Client: The target is a quercetin dioxygenase-like cupin family protein from Actinomycetes.

Target sequence: MTEKTTSPVATGTTDWTPRDGAAPQAQRLLSGSGLTMVRISFRRGQILDEHRAPGPIFVQCLSGDIELDVDTSAGRETHRLPAGSVLHIEGSLRHRLTATDDSVVQVVLHRNVSGPAPS

Starting minibinder: MELEELERDISSFFRFVVFLMPEWIEENPRRARRYVKRRLRRLLRRYFSREEARELMRAAEERAGEDDEDDVYRLVNAAADVLSELIERRRRRQ

Backbone model:
């Protein structure tokens, strides 16, 4: 290892029990090339407020029920994400998550999607 | 003081850390943690005295623990816990 302990394989676990708090809670599950995966847990009614990222994001609801609002060029869309649902949001689109029930989601945040030159 | 505004600011702070800082956290976790602490202090000073803000920061850091690798997330979670408890206490007194 030339710089730090590295492995071509990163692992994590999504197990988590929701708990009380004023804000959602986040746990980094793993980091890999070009992405960070975070688990976010919500109590009913908590909001992950509007976000606009340069890169795309993937959202998966692992348990509970999430309402996701997205501002698109054609207008605002509202998507329901019950447990098991996945959603992909292109970069630059504003979105908001509202937990309609105690929920756990995982989010993949893509970094540097224009990345190293493809060639 | 508006406790609802404080609650909204805590949520916005969480969003900032989770969505806007991942690359920074990966590149330099120690510097990212220092920046998050500075940003959290600024948030607290809008609502609390200098001394209270310092005490709240210390409590959040103690609850988060010491881990230089990528503890920014534990810090923001700990700050949310500490502030939630304080907000509940303040509401009973107002």
């Amino acid at each position: 290892m030339t710089e730090k302990t590295t492995s071509p394989v990163a692992t994590g676990t999504t197990d988590w029990t929701p708990r009380d708090g004023a804000a959602p809670q986040a746990q980094r599950l793993l980091s890999g090339s070009g992405l960070t995966m975070v688990r976010i847990s919500f109590r009913r009614g908590q909001i992950l407020d509007e976000h606009r990222a340069p890169g795309p994001i993937f959202v998966q609801c692992l348990s509970g029920d999430i309402e996701l609002d997205v501002d698109t060029s054609a207008g605002r869309e509202t998507h329901r994400l019950p447990a098991g649902s996945v959603l992909h949001i292109e970069g630059s689109l504003r979105h908001r998550l509202t937990a309609t029930d105690d929920s756990v989601v995982q989010v993949v945040l893509h970094r540097n999607v224009s990345g190293p030159a493809p060639s | 003081m508006e406790l609802e505004e404080l609650e909204r600011d805590i949520s916005s702070f969480f969003r900032f850390v989770v969505f806007l800082m991942p690359e920074w956290i990966e590149e330099n976790p120690r510097r990212a943690r220092r920046y998050v602490k500075r940003r959290l202090r600024r948030l607290l000073r809008r609502y609390f005295s200098r001394e209270e803000a310092r005490e709240l920061m210390r409590a959040a850091e103690e609850r988060a623990g010491e881990d230089d690798e990528d503890d920014v997330y534990r810090l923001v979670n700990a700050a949310a816990d500490v502030l939630s408890e304080l907000i509940e206490r303040r509401r009973r007194r107002q």

Consultant: All structures and binding changes here are computed predictions, not laboratory measurements.

Client: Does the binder edit N77K compromise recognition of the target?

Consultant: Yes, predicted recognition is severely compromised. N77, in the binder's fourth helix, rests against target strand residues Q25 and A26 and hydrogen-bonds to the A26 backbone. With lysine, no reliable pose emerges, perhaps because its long, charged side chain cannot replace that close amide contact. The starting design remains the template, our best so far.

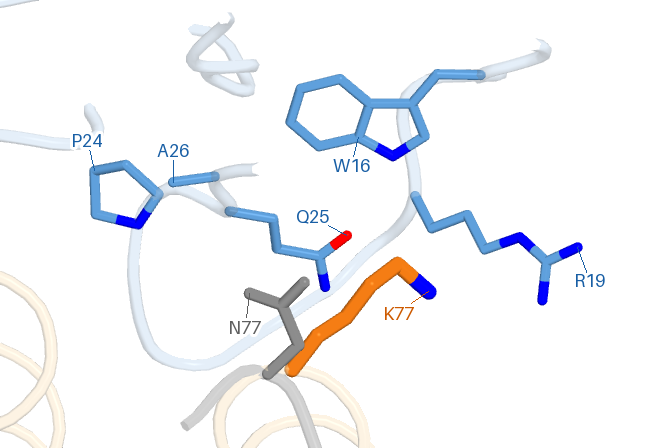
N77K near target Q25 and A26, with the old side chain gray, the new one orange and target residues blue. These views use one predicted model apiece and draw its polar contacts as dashes; only those that persist from model to model count as bonds in the text.

Client: If the binder carried N77W, would its binding get stronger?

Consultant: No, it is predicted to weaken sharply, again without a dependable pose. Tryptophan's bulky ring probably cannot fit where asparagine meets the target backbone.

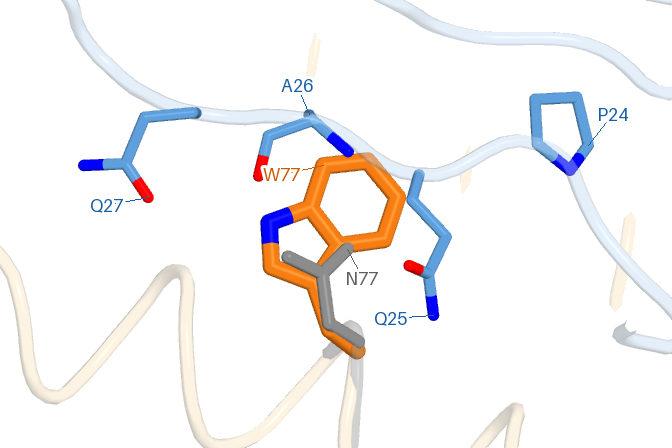
N77W overlaid on the template's pose, near target P24 through Q27.

Client: How would you describe the impact of E26A on binding?

Consultant: Negligible, most likely. Binder E26, in the first helix, hydrogen-bonds to target S31 and touches R111. Alanine keeps only the R111 contact, so that hydrogen bond seems dispensable here. The template keeps E26.

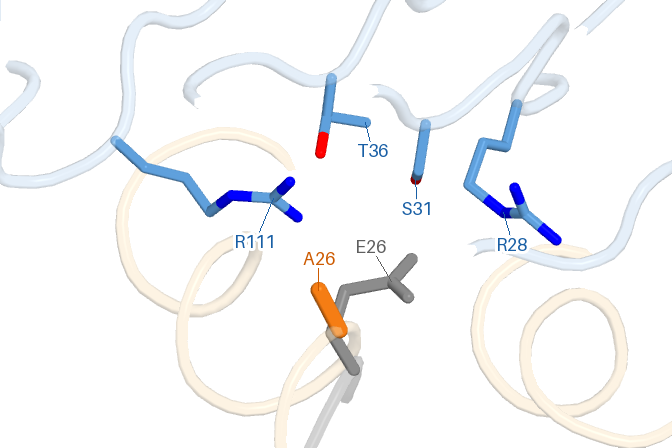
E26A with target R28, S31, T36 and R111.

Client: Characterise the effect of L20H on binding.

Consultant: Favourable: predicted binding improves. Leucine, in the first helix, only grazes target loop residue R52. Histidine hydrogen-bonds to its backbone and leans on P54, suggesting that a polar ring suits this loop. Binder P22 and E26 also gain packing against target T36 and S31, respectively. L20H joins the template.

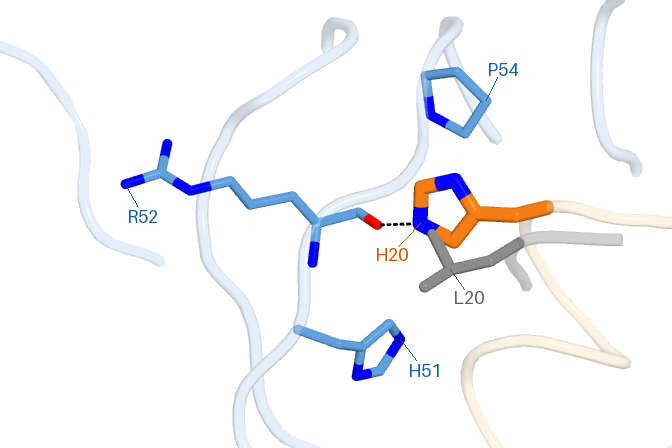
L20H beside target H51, R52 and P54.

Client: Relative to the template, would N77D/A80S be expected to raise or lower binding?

Consultant: Lower it greatly, most likely. Aspartate forms a salt bridge with target R19 and still touches Q25, but loses the A26 backbone bond, plausibly because it lacks asparagine's hydrogen-bond donor. Serine at 80 gives up a faint contact with target A23. This design cannot separate the two edits.

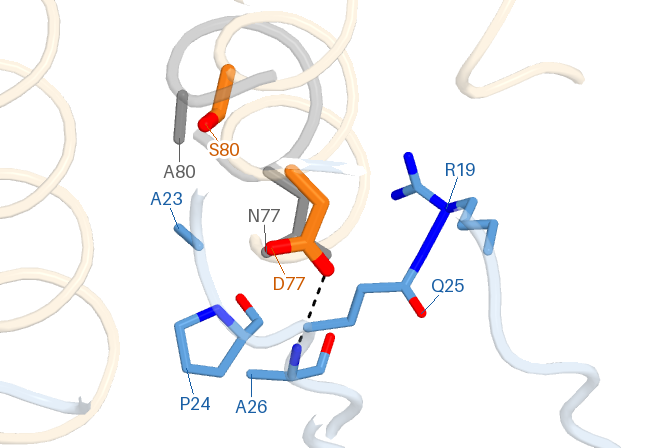
N77D/A80S with target R19, A23, Q25 and A26.

Client: What happens to affinity when F19K/P22N is introduced?

Consultant: Predicted affinity falls steeply, and no convincing pose remains. In the first helix, F19 sits against target L48, H51 and L109, and P22 against T36 and L109. Polar replacements probably suit this largely hydrophobic patch poorly, though either edit could be responsible.

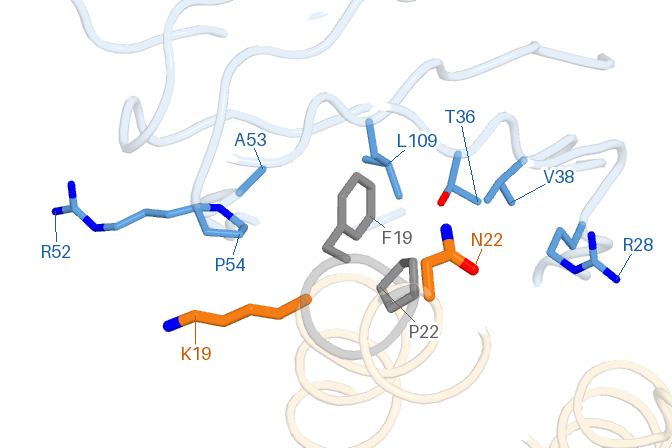
F19K/P22N overlaid on the template's pose, near target T36, V38, P54 and L109.

Client: Does R15H compromise recognition?

Consultant: Yes, predicted recognition is compromised. Binder R15, in the first helix, lies along target L48, D49 and H51, bonding to the D49 backbone. Histidine keeps that bond and the H51 contact and bonds to H95, but no longer packs against L48 or D49. Binder F19 also loses target H51. The lost packing may outweigh the new bonds.

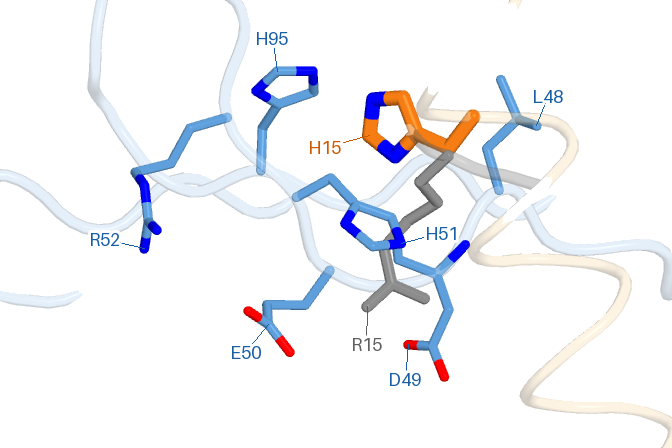
R15H with target L48, D49, H51 and H95.

Client: If the binder carried F19W, would its binding get stronger?

Consultant: No, it is expected to weaken drastically, with no trustworthy pose. Tryptophan is aromatic too, so the space among target L48, H51 and L109 appears to demand something of phenylalanine's size and shape.

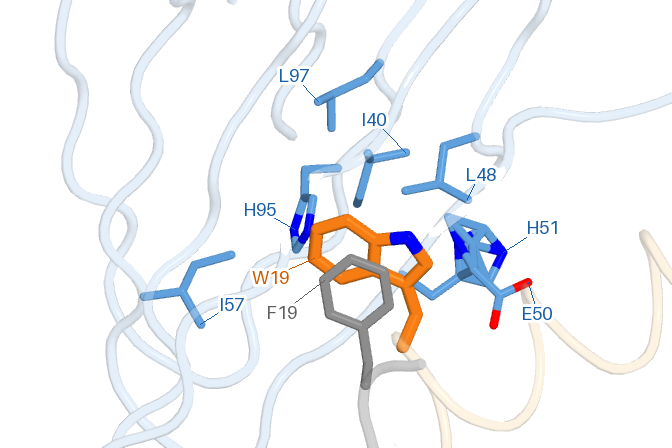
F19W among target I40, L48, H51 and I57.

Client: How would you describe the impact of S84M?

Consultant: Positive, most likely. Serine, in the fourth helix, touches target A22. Methionine reaches both A22 and A23, and its longer nonpolar chain plausibly covers these loop alanines better. Binder E69 also gains a salt bridge with target R28, and binder D81 a contact with G21. S84M enters the template.

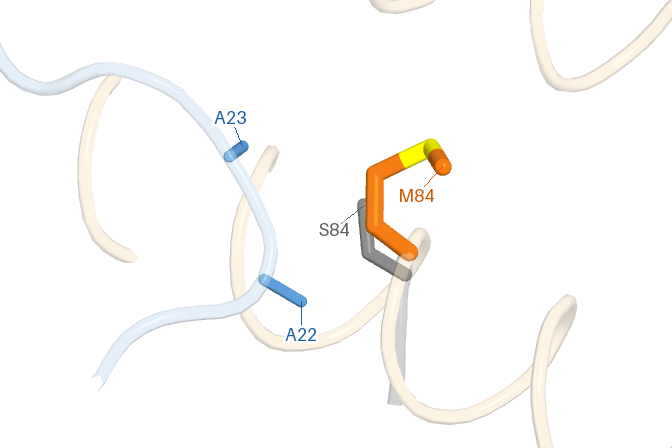
S84M beside target A22 and A23.

Client: Characterise the effect of L6A/R15K.

Consultant: Unfavourable: predicted binding suffers. Binder position 6 has no lasting target contact with either residue. Lysine at 15 keeps arginine's packing and its bond to the target E50 backbone, adding one to D49. The contacts don't explain the decline.

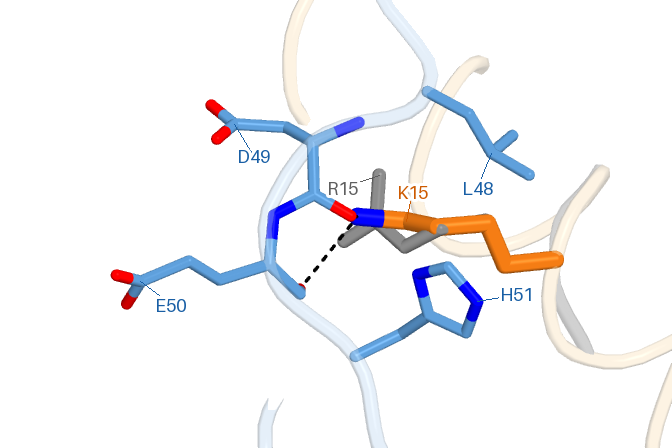
R15K with target L48, D49, E50 and H51.

Client: Would E26Q/R30L be expected to raise or lower binding relative to the template?

Consultant: Lower it, most likely. In this template, binder E26 hydrogen-bonds to target S31 and T36 and forms a salt bridge with R111. Neutral glutamine trades these for a hydrogen bond to R28. Leucine at 30, in the second helix, loses a glancing contact with target M1. The lost charge may matter, but the edits came together, and alanine at 26 was tolerated earlier.

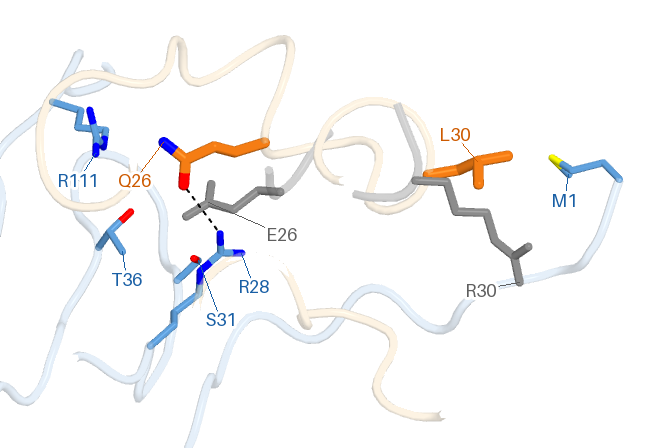
E26Q/R30L with target M1, R28, S31, T36 and R111.

Client: What happens to affinity when V76M is introduced?

Consultant: Predicted affinity falls. Neither side chain at this fourth-helix position steadily touches the target. However, neighbouring N77 loses packing against target A26, and the bridge from binder E69 to target R28 disappears. The larger methionine may disturb how the helix sits.

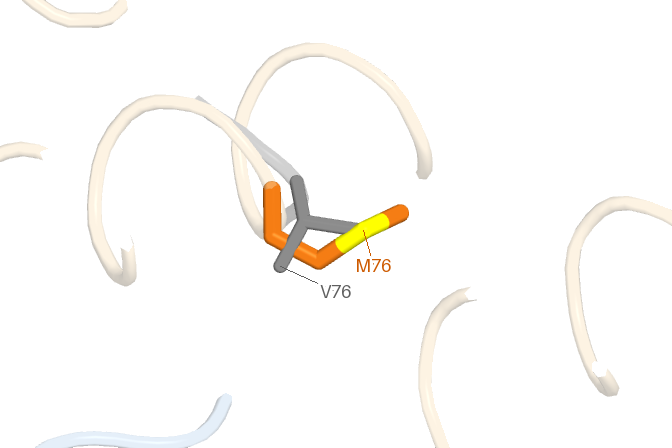
V76M, with no target residue close enough to be drawn.

Client: Does N77D alone compromise recognition?

Consultant: Yes, predicted recognition is badly compromised. The binder shifts, and aspartate leaves target Q25 and A26, merely brushing R28. Binder E23 and E26 also lose packing against target R111 and S31. Aspartate is about asparagine's size, so the amide itself appears important, and the earlier N77D/A80S result needs no contribution from A80S to explain it.

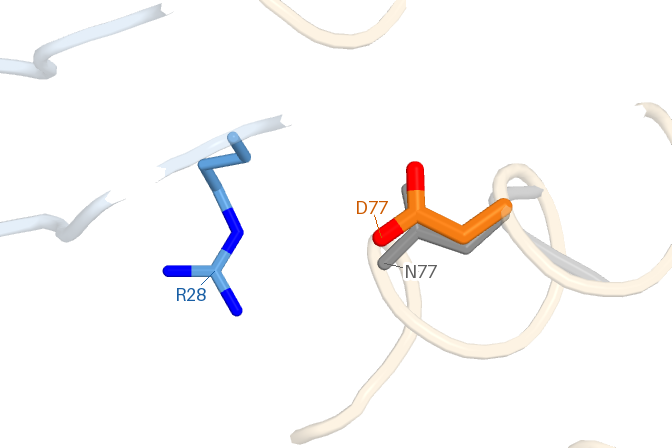
N77D near target R28, with the old binder overlaid on the new pose.

Client: If the binder carried R15K/Y73T, would its binding get stronger?

Consultant: No, it is predicted to weaken instead. Tyrosine, in the fourth helix, spans target A26 and R28, whereas the smaller threonine reaches only A26. Lysine at 15 keeps L48 but loses H51. The pose moves, and binder H20 loses its bond to target R52. Both designs containing R15K fare worse, but neither isolates it.

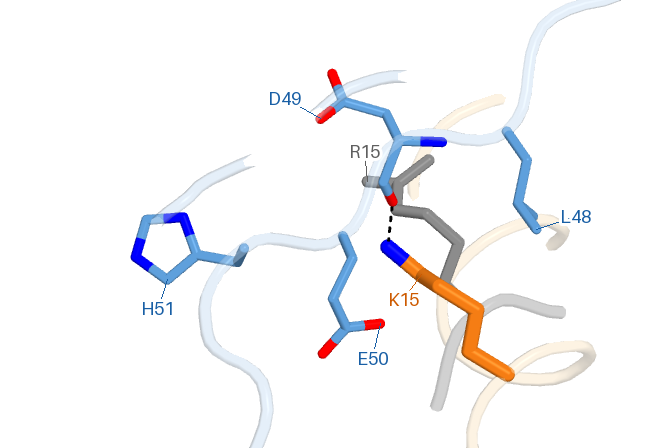
R15K beside target L48 through H51.

Client: How would you describe the impact of R30E?

Consultant: Negligible, most likely. Binder R30 only skims target M1, and glutamate makes no regular contact, so charge seems unimportant here. That hints that E26Q drove the E26Q/R30L decline, although leucine was never tried alone. The template keeps R30.

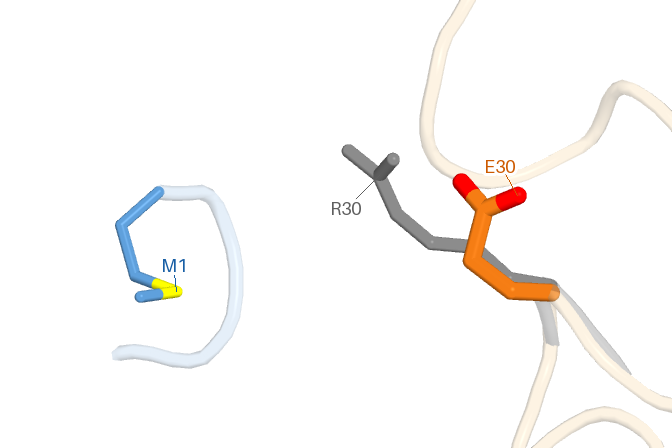
R30E with target M1.

Client: Characterise the effect of E7R/R15Q.

Consultant: Favourable: predicted binding improves. Binder E7, in the first helix, has no stable target contact, while arginine forms a salt bridge with target D49. Glutamine at 15 preserves the packing on L48, D49 and H51, moves its backbone bond from E50 to D49, and hydrogen-bonds to H51. Binder S11 now bonds to D49 too. These polar partners plausibly complement the loop, but neither edit can take sole credit. Both are kept.

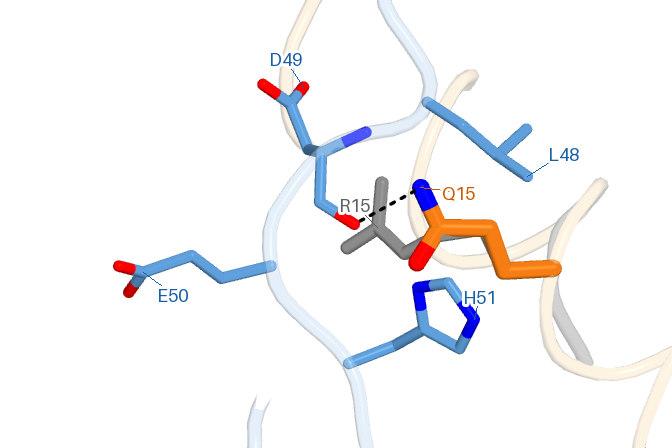
R15Q with target L48, D49, E50 and H51.

Client: Which design is best overall?

Consultant: The one carrying E7R/R15Q/L20H/S84M, which is predicted to bind far better than the start, with a confidently modelled interface.

Final sequence: MELEELRRDISSFFQFVVFHMPEWIEENPRRARRYVKRRLRRLLRRYFSREEARELMRAAEERAGEDDEDDVYRLVNAAADVLMELIERRRRRQ

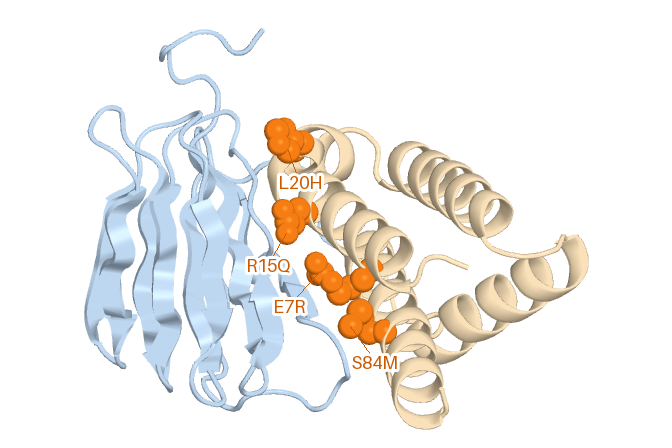
The final complex, with the target pale blue, the binder pale orange and side chains that differ from the start as orange spheres.

Client: What does this target want from a binder?

Consultant: The predictions favour a hydrophobic centre on the first helix: F14 against target P24 through A26 and L48, F19 against L48, H51 and L109, and P22 against T36 and L109. Around it, they favour polar partners for the target's D49–P54 loop: R7 together with Q15, plus S11 and H20. Binder E23 and E26 pair with target R111, though E26 may be dispensable.

On the fourth helix, they favour asparagine at 77 for the target A26 backbone, methionine at 84 for A22 and A23, and retaining Y73 against R28. They disfavour lysine, tryptophan or aspartate at 77, tryptophan at 19, polar residues at 19 and 22 together, histidine at 15 and methionine at 76.